The target is the EKC/KEOPS complex subunit BUD32 from leotiomyceta.

Target sequence: MPIYKASSRSALLAAFERCIEGHESLHRAGLLHRDISINNLMINEDDDNLSWPAFVIDLDLAIKESRKAASGARGKTGTRAFMAIGALLGEQHSFMHDLESFFWVLFWICIHYDGPDKDRAVPRFDKWNFMDTEELAVSKTGVISNEGDFRRIVDGNFTSYYQPLIPWINRLRKAVLPNGRRWEQEDRGLYARIREILQEAGKDPQVLAER

Starting minibinder sequence: MSRRMRRLFRLYEKLIEEVAKAGDAADDDDPDDDDARVKNAFDRIEALYRRIKADDDDLDDEDKDIIDRVYRSARAIYERFKELRREQRRRRRQ

Modelled complex:
């Protein structure tokens, strides 16, 4: 099932961790997804088998989109909300952009879902799918650059259900966008750092608590 | 979700695992064996996919969409893996 249907906050975090592991496995083999989005992340919640709770799909569509981008074709999918800031600004694609996209997917879920599959409209962020590319990059930069401003935005816009994730998504922000800025050098160690943050979040009593 | 769908997902994850192992095998002892394991993983996905599609009377539209997407994604991974291995072999000859 799609990842936003995860039955608990901890199931969602475990699913993200597994998707990151899958992405790293593909990257080691020379494959990059290039279009991480909310619809490409799947969770398999099977209480009897926790070994494989989540996986990334749609590499066939991601590969096609990469070819269109090289030809200058304009994307009109819902993926713009999840694009890394540097990718919006035309940087050569990197696994670091994909890892930032995981952050934007989690950010989007925490704003738009007040429980498993309980979506709501949030016009301020819904506009991200239709904004001019440079305006969108500026908007995203404004969200993440200053910690106080980021805290104000997530405090005001995360659903009640996902409020416990705020400290953890702030740590993810710092990992993927160090010093409130785009990364300058690729670091494969970012995979491990993100997984460690997700694992620690899954042990937080407030994350584990039911509403 | 059916037992066959869960099996398909496990095979998909196995394909990714085998592709990663083959990419990590800078050791060379048996690169053809690595390629065979990746092919076997994909062939199992394809065989199960065809069985599910042949017997799909009980699947709703959402499950049918997911199964098709998993199969197409697996095929894309496998085709890209083969391309990378051909490029690697060409570079070794130069």
């Amino acid at each position: 099932m799609p990842i936003y249907k995860a039955s608990s906050r901890s199931a969602l975090l475990a699913a993200f961790e597994r998707c990151i592991e899958g992405h790293e496995s593909l990257h080691r083999a020379g494959l990059l997804h290039r279009d991480i989005s909310i619809n490409n992340l799947m969770i398999n919640e099977d209480d009897d088998n926790l070994s494989w709770p989540a996986f990334v799909i749609d590499l066939d569509l991601a590969i096609k989109e990469s070819r269109k981008a090289a030809s200058g074709a304009r994307g009109k999918t819902g993926t713009r909300a999840f694009m890394a800031i540097g990718a919006l600004l035309g940087e050569q694609h990197s696994f670091m952009h994909d890892l930032e996209s995981f952050f934007w997917v989690l950010f989007w879920i925490c704003i738009h879902y007040d429980g498993p599959d309980k979506d709501r409209a949030v016009p301020r962020f819904d506009k991200w799918n239709f904004m001019d590319t440079e305006e969108l990059a500026v908007s995203k930069t404004g969200v993440i650059s200053n910690e106080g401003d980021f805290r104000r935005i997530v405090d005001g816009n995360f659903t009640s259900y996902y409020q416990p994730l705020i400290p953890w998504i702030n740590r993810l922000r710092k990992a993927v966008l160090p010093n409130g800025r785009r990364w300058e050098q690729e670091d494969r160690g970012l995979y491990a750092r993100i997984r460690e943050i997700l694992q620690e979040a899954g042990k937080d009593p407030q994350v584990l608590a039911e509403r | 979700m059916s037992r066959r769908m869960r099996r398909l997902f496990r095979l998909y994850e196995k394909l990714i695992e085998e592709v990663a192992k083959a990419g990590d095998a800078a050791d060379d002892d048996d690169p053809d064996d690595d390629d065979a394991r990746v092919k076997n993983a994909f062939d199992r996905i394809e065989a199960l996919y065809r069985r599910i599609k042949a017997d799909d009377d009980d699947l709703d539209d959402e499950d049918k969409d997911i199964i098709d997407r998993v199969y197409r994604s697996a095929r894309a991974i496998y085709e890209r893996f083969k391309e990378l291995r051909r490029e690697q072999r060409r570079r070794r000859r130069q």

All structures and changes in binding described here are computed predictions, not measurements.

## Step 1: position 69

Arg69→Ser, in binder helix 3, ranks far worse than the starting design, our first template. The arginine hydrogen-bonds to the backbone of target Asn39, lies against Ile57 and forms a salt bridge with Asp58. With serine, the binder cannot be placed reliably, probably because this short, neutral side chain cannot replace those contacts.

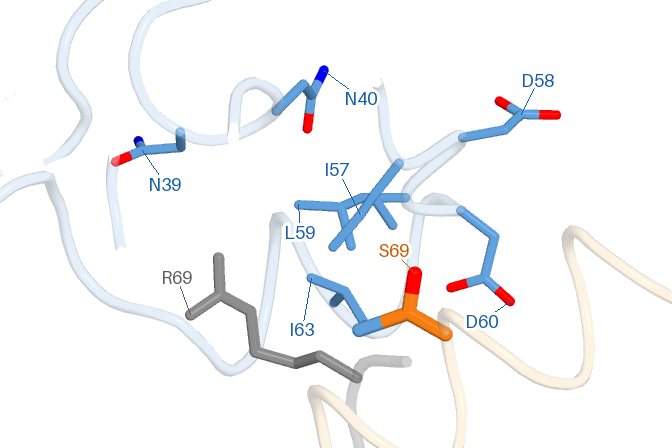
Arg69→Ser, with the old side chain gray, the new one orange and target residues, including Asn39, Ile57 and Asp58, blue. Throughout, dashed lines are the polar contacts of just the one model drawn; some don't hold up in repeat predictions, and the text doesn't count them.

## Step 2: position 11

Leu11→Ala, in helix 1, ranks about the same. Neither side chain keeps contact with the target. Binder Arg6 gains a salt bridge to target Asp46 without evident benefit, and the template stays.

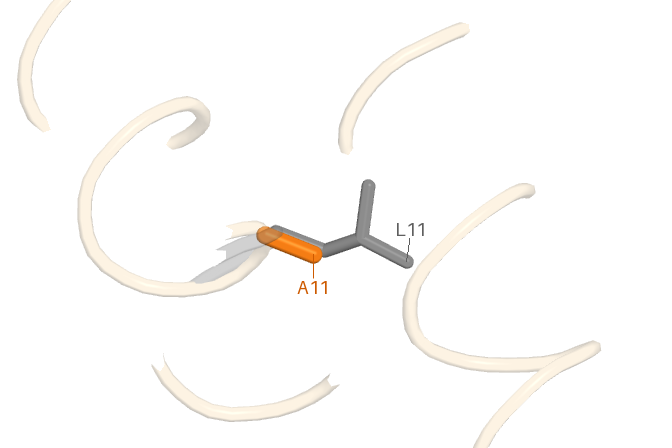
Leu11→Ala, with no target residue near enough to draw.

## Step 3: position 10

Arg10→Ile also ranks level with the template and is not kept. This helix 1 position has no consistent partner before or after. A salt bridge appears between binder Glu83 and target Arg67, so an added contact need not improve a design.

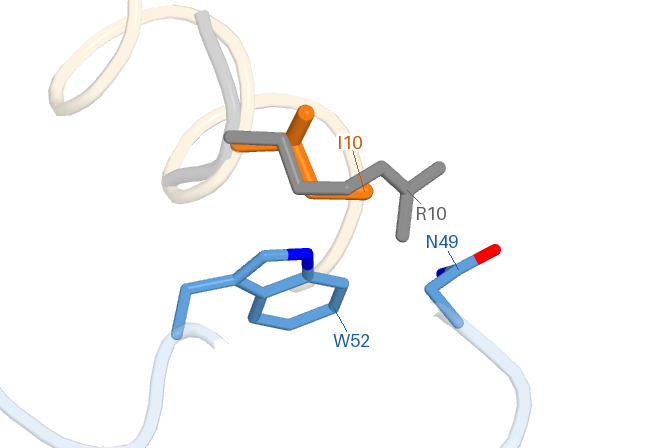
Arg10→Ile with target Asn49 and Trp52.

## Step 4: position 62

Glu62→Lys leaves the ranking essentially unchanged. Reversing this helix 3 charge removes a salt bridge to target Lys5, while binder Glu83 again pairs with target Arg67. The lost bridge may be dispensable, or the new one may compensate. The template keeps glutamate.

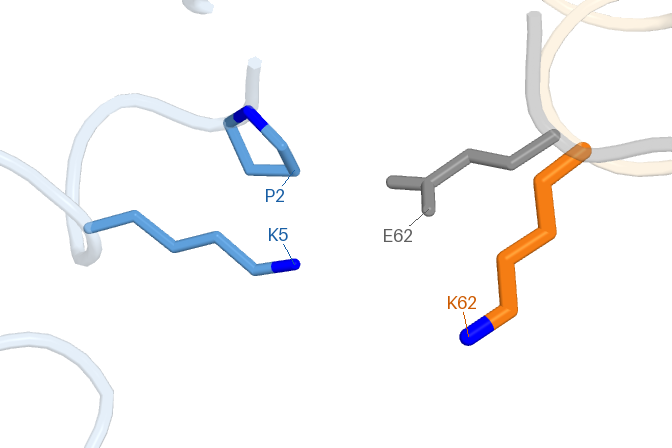
Glu62→Lys with target Pro2 and Lys5.

## Step 5: positions 9, 17 and 84

With Phe9→Leu + Glu17→Met + Leu84→Phe, the design ranks far worse. Binder position 9 still meets target Asn44 and Phe55, position 17 stays out of contact, and position 84 shifts from target Gly30 to Ala29. Losing one ring or accommodating another may be costly, but the contacts do not explain so large a drop.

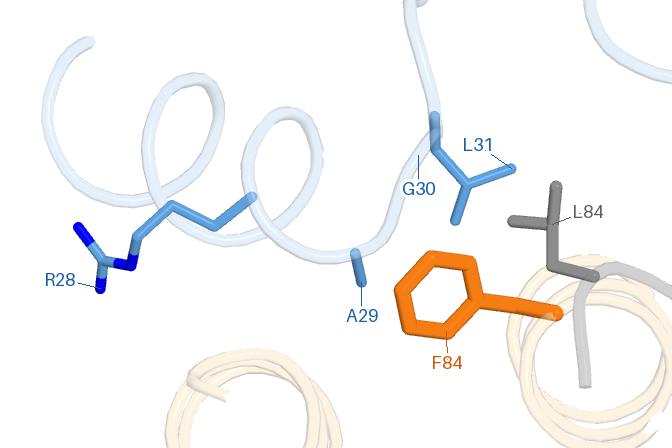
Leu84→Phe with target Arg28, Ala29, Gly30 and Leu31.

## Step 6: position 19

Val19→Leu ranks better and becomes the template. From helix 1, valine only grazes target Ala29 and Leu31, whereas the longer leucine rests against Ala29. The extra hydrophobic reach plausibly accounts for the gain, even though binder Glu13 loses contact with target Phe55.

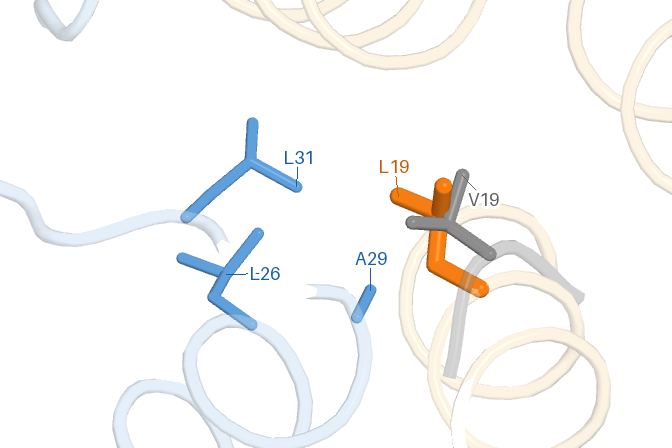
Val19→Leu with target Leu26, Ala29 and Leu31.

## Step 7: position 72

Arg72→Lys ranks worse than the new template. Both helix 3 side chains are positive and only brush target Asp60, and binder Arg69 even gains a hydrogen bond to target Asn40. The contacts leave this loss unexplained.

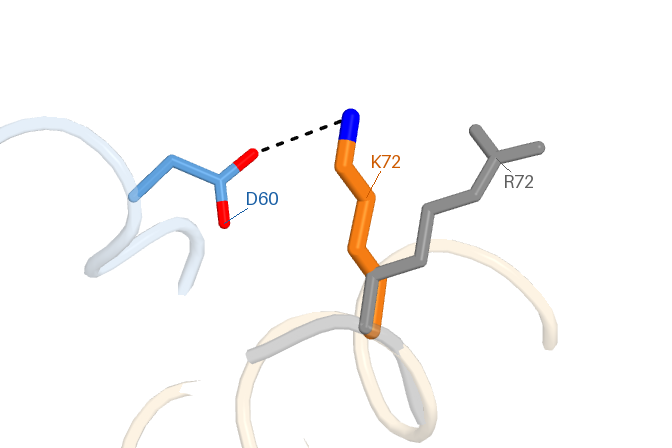
Arg72→Lys with target Asp60.

## Step 8: position 80

The design carrying Arg80→Leu ranks worse. On helix 3, leucine retains arginine's contact with target Leu31 and adds Ala62. Elsewhere, binder Ser73 gains packing against target Leu59, but binder Leu19 loses target Ala29. The binder may sit a little differently, though no single contact clearly explains the result.

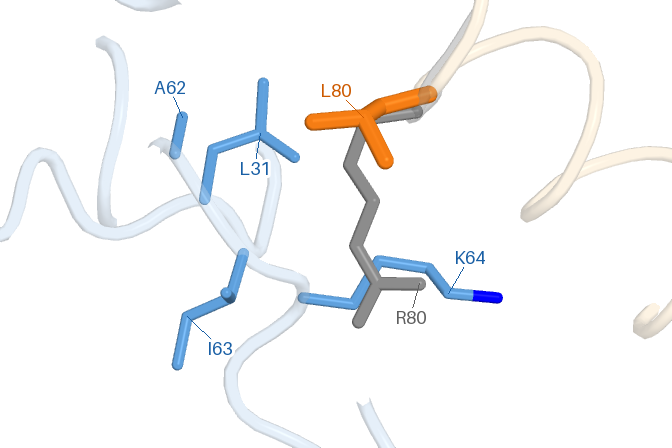
Arg80→Leu with target Leu31, Ala62 and Ile63.

## Step 9: positions 6, 12, 66 and 69

Arg6→Asn + Tyr12→Lys + Ile66→Trp + Arg69→Glu ranks far worse, yielding no dependable bound structure. In the template, Arg6 and Ile66 hardly reach the target, but Tyr12 sits against target Phe55 and Ile57 and hydrogen-bonds to the Val56 backbone. Lysine would bring charge to that hydrophobic patch, and glutamate at 69 would face the negative target Asp58. Both are plausible causes, but neither is isolated.

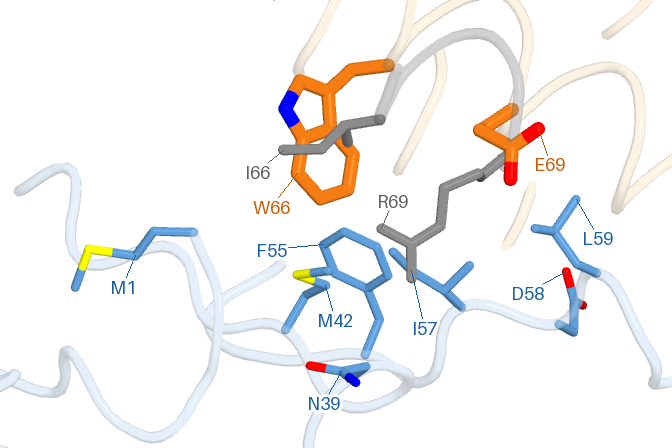
Arg69→Glu + Ile66→Trp with target Met1, Asn39, Met42, Ile57 and Asp58.

## Step 10: positions 9, 19, 23 and 84

Phe9→Trp + Leu19→Glu + Gly23→Asp + Leu84→Trp also ranks far worse, and the binder's placement becomes uncertain. Judging from the template, tryptophan may crowd target Asn44 and Phe55 from position 9, or Gly30 and Leu31 from position 84. The two acids would put charge near the nonpolar target Ala29. Any of these could contribute.

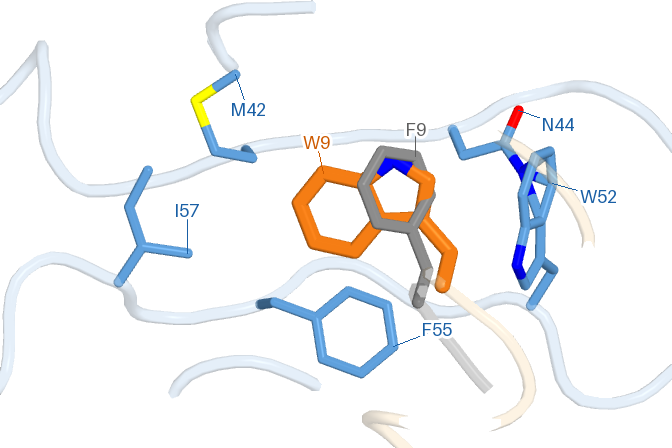
Phe9→Trp with target Met42, Asn44, Trp52 and Phe55.

## Step 11: positions 9, 20 and 84

Phe9→Tyr + Ala20→Gly + Leu84→Ile ranks better, and all three mutations enter the template. Tyrosine retains target Asn44 and Phe55, isoleucine retains Gly30 and Leu31, and glycine loosens the contact with Ser25. Binder Glu13 regains target Phe55, and binder Glu83 pairs with target Arg67, although the binder's positive Arg80 also comes near that arginine. A subtly improved fit is plausible, but no one mutation can take the credit.

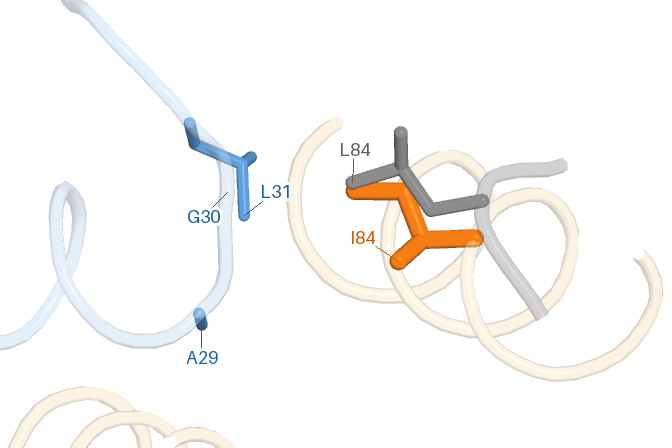
Leu84→Ile with target Ala29, Gly30 and Leu31.

## Step 12: positions 9, 24, 66 and 73

Together, Tyr9→Phe + Asp24→Gln + Ile66→Val + Ser73→Ile rank far worse. Binder Ser73 hydrogen-bonds to the backbone of target Asp58 and Leu59; isoleucine, lacking a hydroxyl, can only press against them. Its bulk may also explain why binder Arg69 loses its salt bridge to Asp58.

Meanwhile, position 24 trades a salt bridge with target Arg28 for a hydrogen bond and packing, position 9 loses target Asn44, and position 66 recedes from target Met42. The cost may be shared.

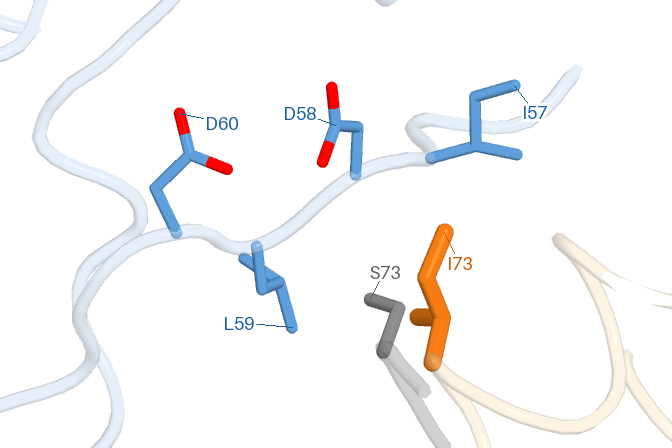
Ser73→Ile with target Ile57, Asp58, Leu59 and Asp60.

## Step 13: positions 9, 13 and 80

Tyr9→Asn + Glu13→Lys + Arg80→Lys ranks worse. Asparagine still meets target Asn44 and Phe55, but offers less nonpolar surface. Position 13 leaves target Pro53, Ala54 and Phe55 for Trp52, and position 80 swaps target Ile63 for Leu61. Binder Tyr12 also loses packing against target Val56 and Ile57, suggesting that helix 1 sits less snugly.

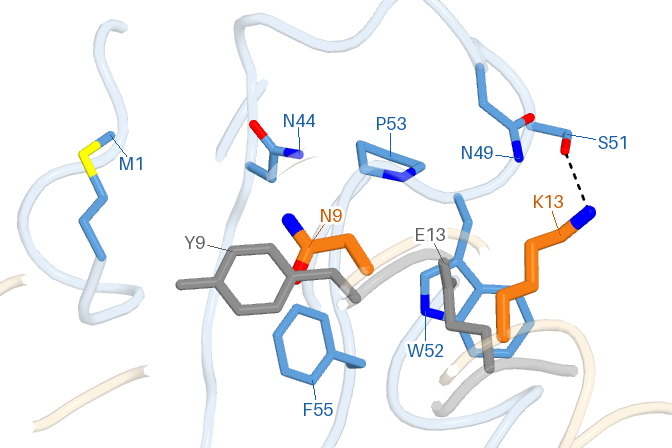
Glu13→Lys + Tyr9→Asn with target Asn44, Trp52, Pro53 and Phe55.

## Step 14: positions 6, 62 and 69

After Arg6→Glu + Glu62→Arg + Arg69→Gln, the design ranks far worse. Salt bridges give way to like-charge pairs: binder Glu6 near target Asp46, and binder Arg62 near target Lys5. Glutamine at 69 keeps target Ile57 but loses Asn39 and Asp58, and binder Arg72 lets go of target Asp60. Since step 4 tolerates a positive residue at 62, the other mutations seem the likelier causes.

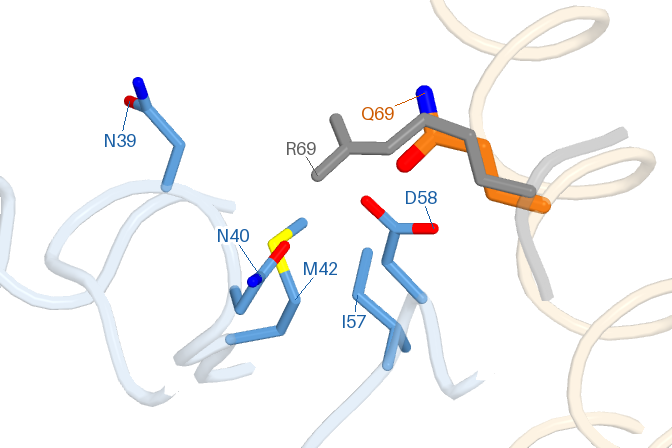
Arg69→Gln with target Asn39, Ile57 and Asp58.

## Step 15: position 64

Lys64→Val makes no appreciable difference to the ranking and is not adopted. Neither residue at this helix 3 site holds a target contact. Binder Arg80 is no longer close to target Arg67, without apparent benefit.

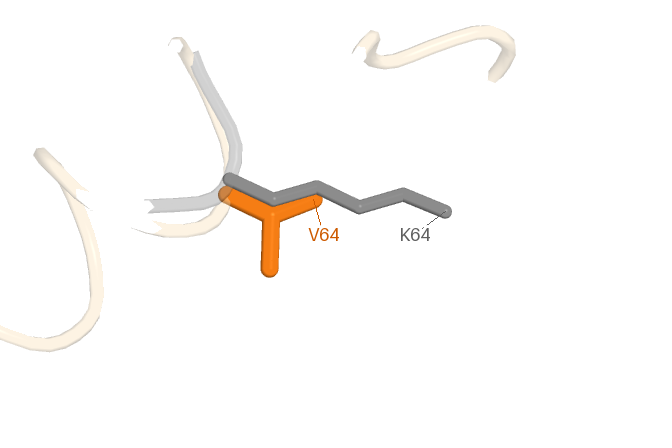
Lys64→Val, with no target residue close enough to show.

## Step 16: positions 5, 6, 13 and 21

Met5→Arg + Arg6→Asn + Glu13→Val + Lys21→Gln ranks better and becomes the template. Where methionine has no stable partner, Arg5 takes over Arg6's salt bridge to target Asp46. Binder Asn6 hydrogen-bonds to target Asn44 and the Asp46 backbone, and touches Asp47.

Binder Val13 gives up target Pro53 and Ala54 but offers Phe55 a nonpolar neighbor, while position 21 remains out of contact. The added hydrogen bonds and the hydrophobic match may both help; this step cannot separate them.

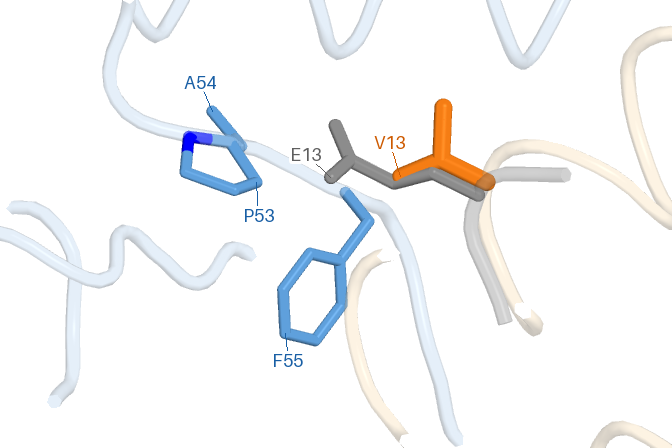
Glu13→Val with target Pro53, Ala54 and Phe55.

## Step 17: position 80

On this template, Arg80→Leu ranks about the same, and arginine stays. Both side chains lie against target Leu31 and Ile63. Binder Val70 gains target Phe55, while binder Leu19 and Arg72 lose packing against target Ala29 and Asp60, respectively. The same mutation ranks worse in step 8, so its effect appears to depend on the surrounding sequence.

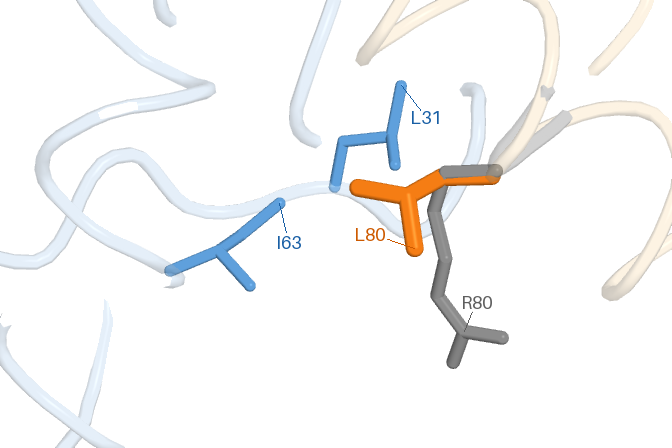
Arg80→Leu with target Leu31 and Ile63.

## What the target wants from a binder

The best design comes from step 16, carries the mutations of steps 6 and 11 as well, and ranks far better than the start, with a confidently predicted interface.

Final sequence: MSRRRNRLYRLYVKLIEELGQAGDAADDDDPDDDDARVKNAFDRIEALYRRIKADDDDLDDEDKDIIDRVYRSARAIYERFKEIRREQRRRRRQ

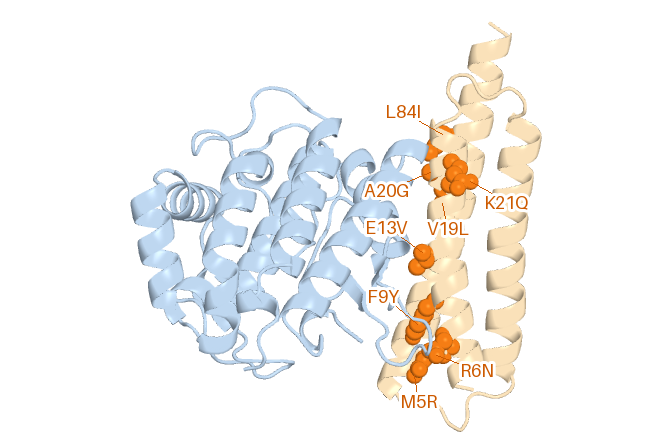
The final complex, with the target pale blue, the binder pale orange and side chains that differ from the start as orange spheres.

On binder helix 3, the predictions favor the long, positive Arg69 and the small, polar Ser73 facing target Ile57, Asp58 and the nearby backbone. The evidence is strongest for Arg69, which is tested alone. Arginine is also preferred to lysine at 72, arginine at 80 matches or beats leucine, and leucine or isoleucine at 84 suits target Gly30 and Leu31.

On helix 1, they favor leucine over valine at 19, against target Ala29. Combined mutations suggest tyrosine or phenylalanine at 9, tyrosine at 12 and valine at 13 around target Phe55, with Arg5 and Asn6 meeting the target's Asp46 loop and Asp24 opposite target Arg28.

The predictions disfavor replacing Arg69 and, less certainly, bulk at 73, aromatic rings at 84, charge at 12 or 19, and an acid facing target Asp46. Single mutations at binder positions 10, 11 and 64, which lack target contacts when tested, make little difference.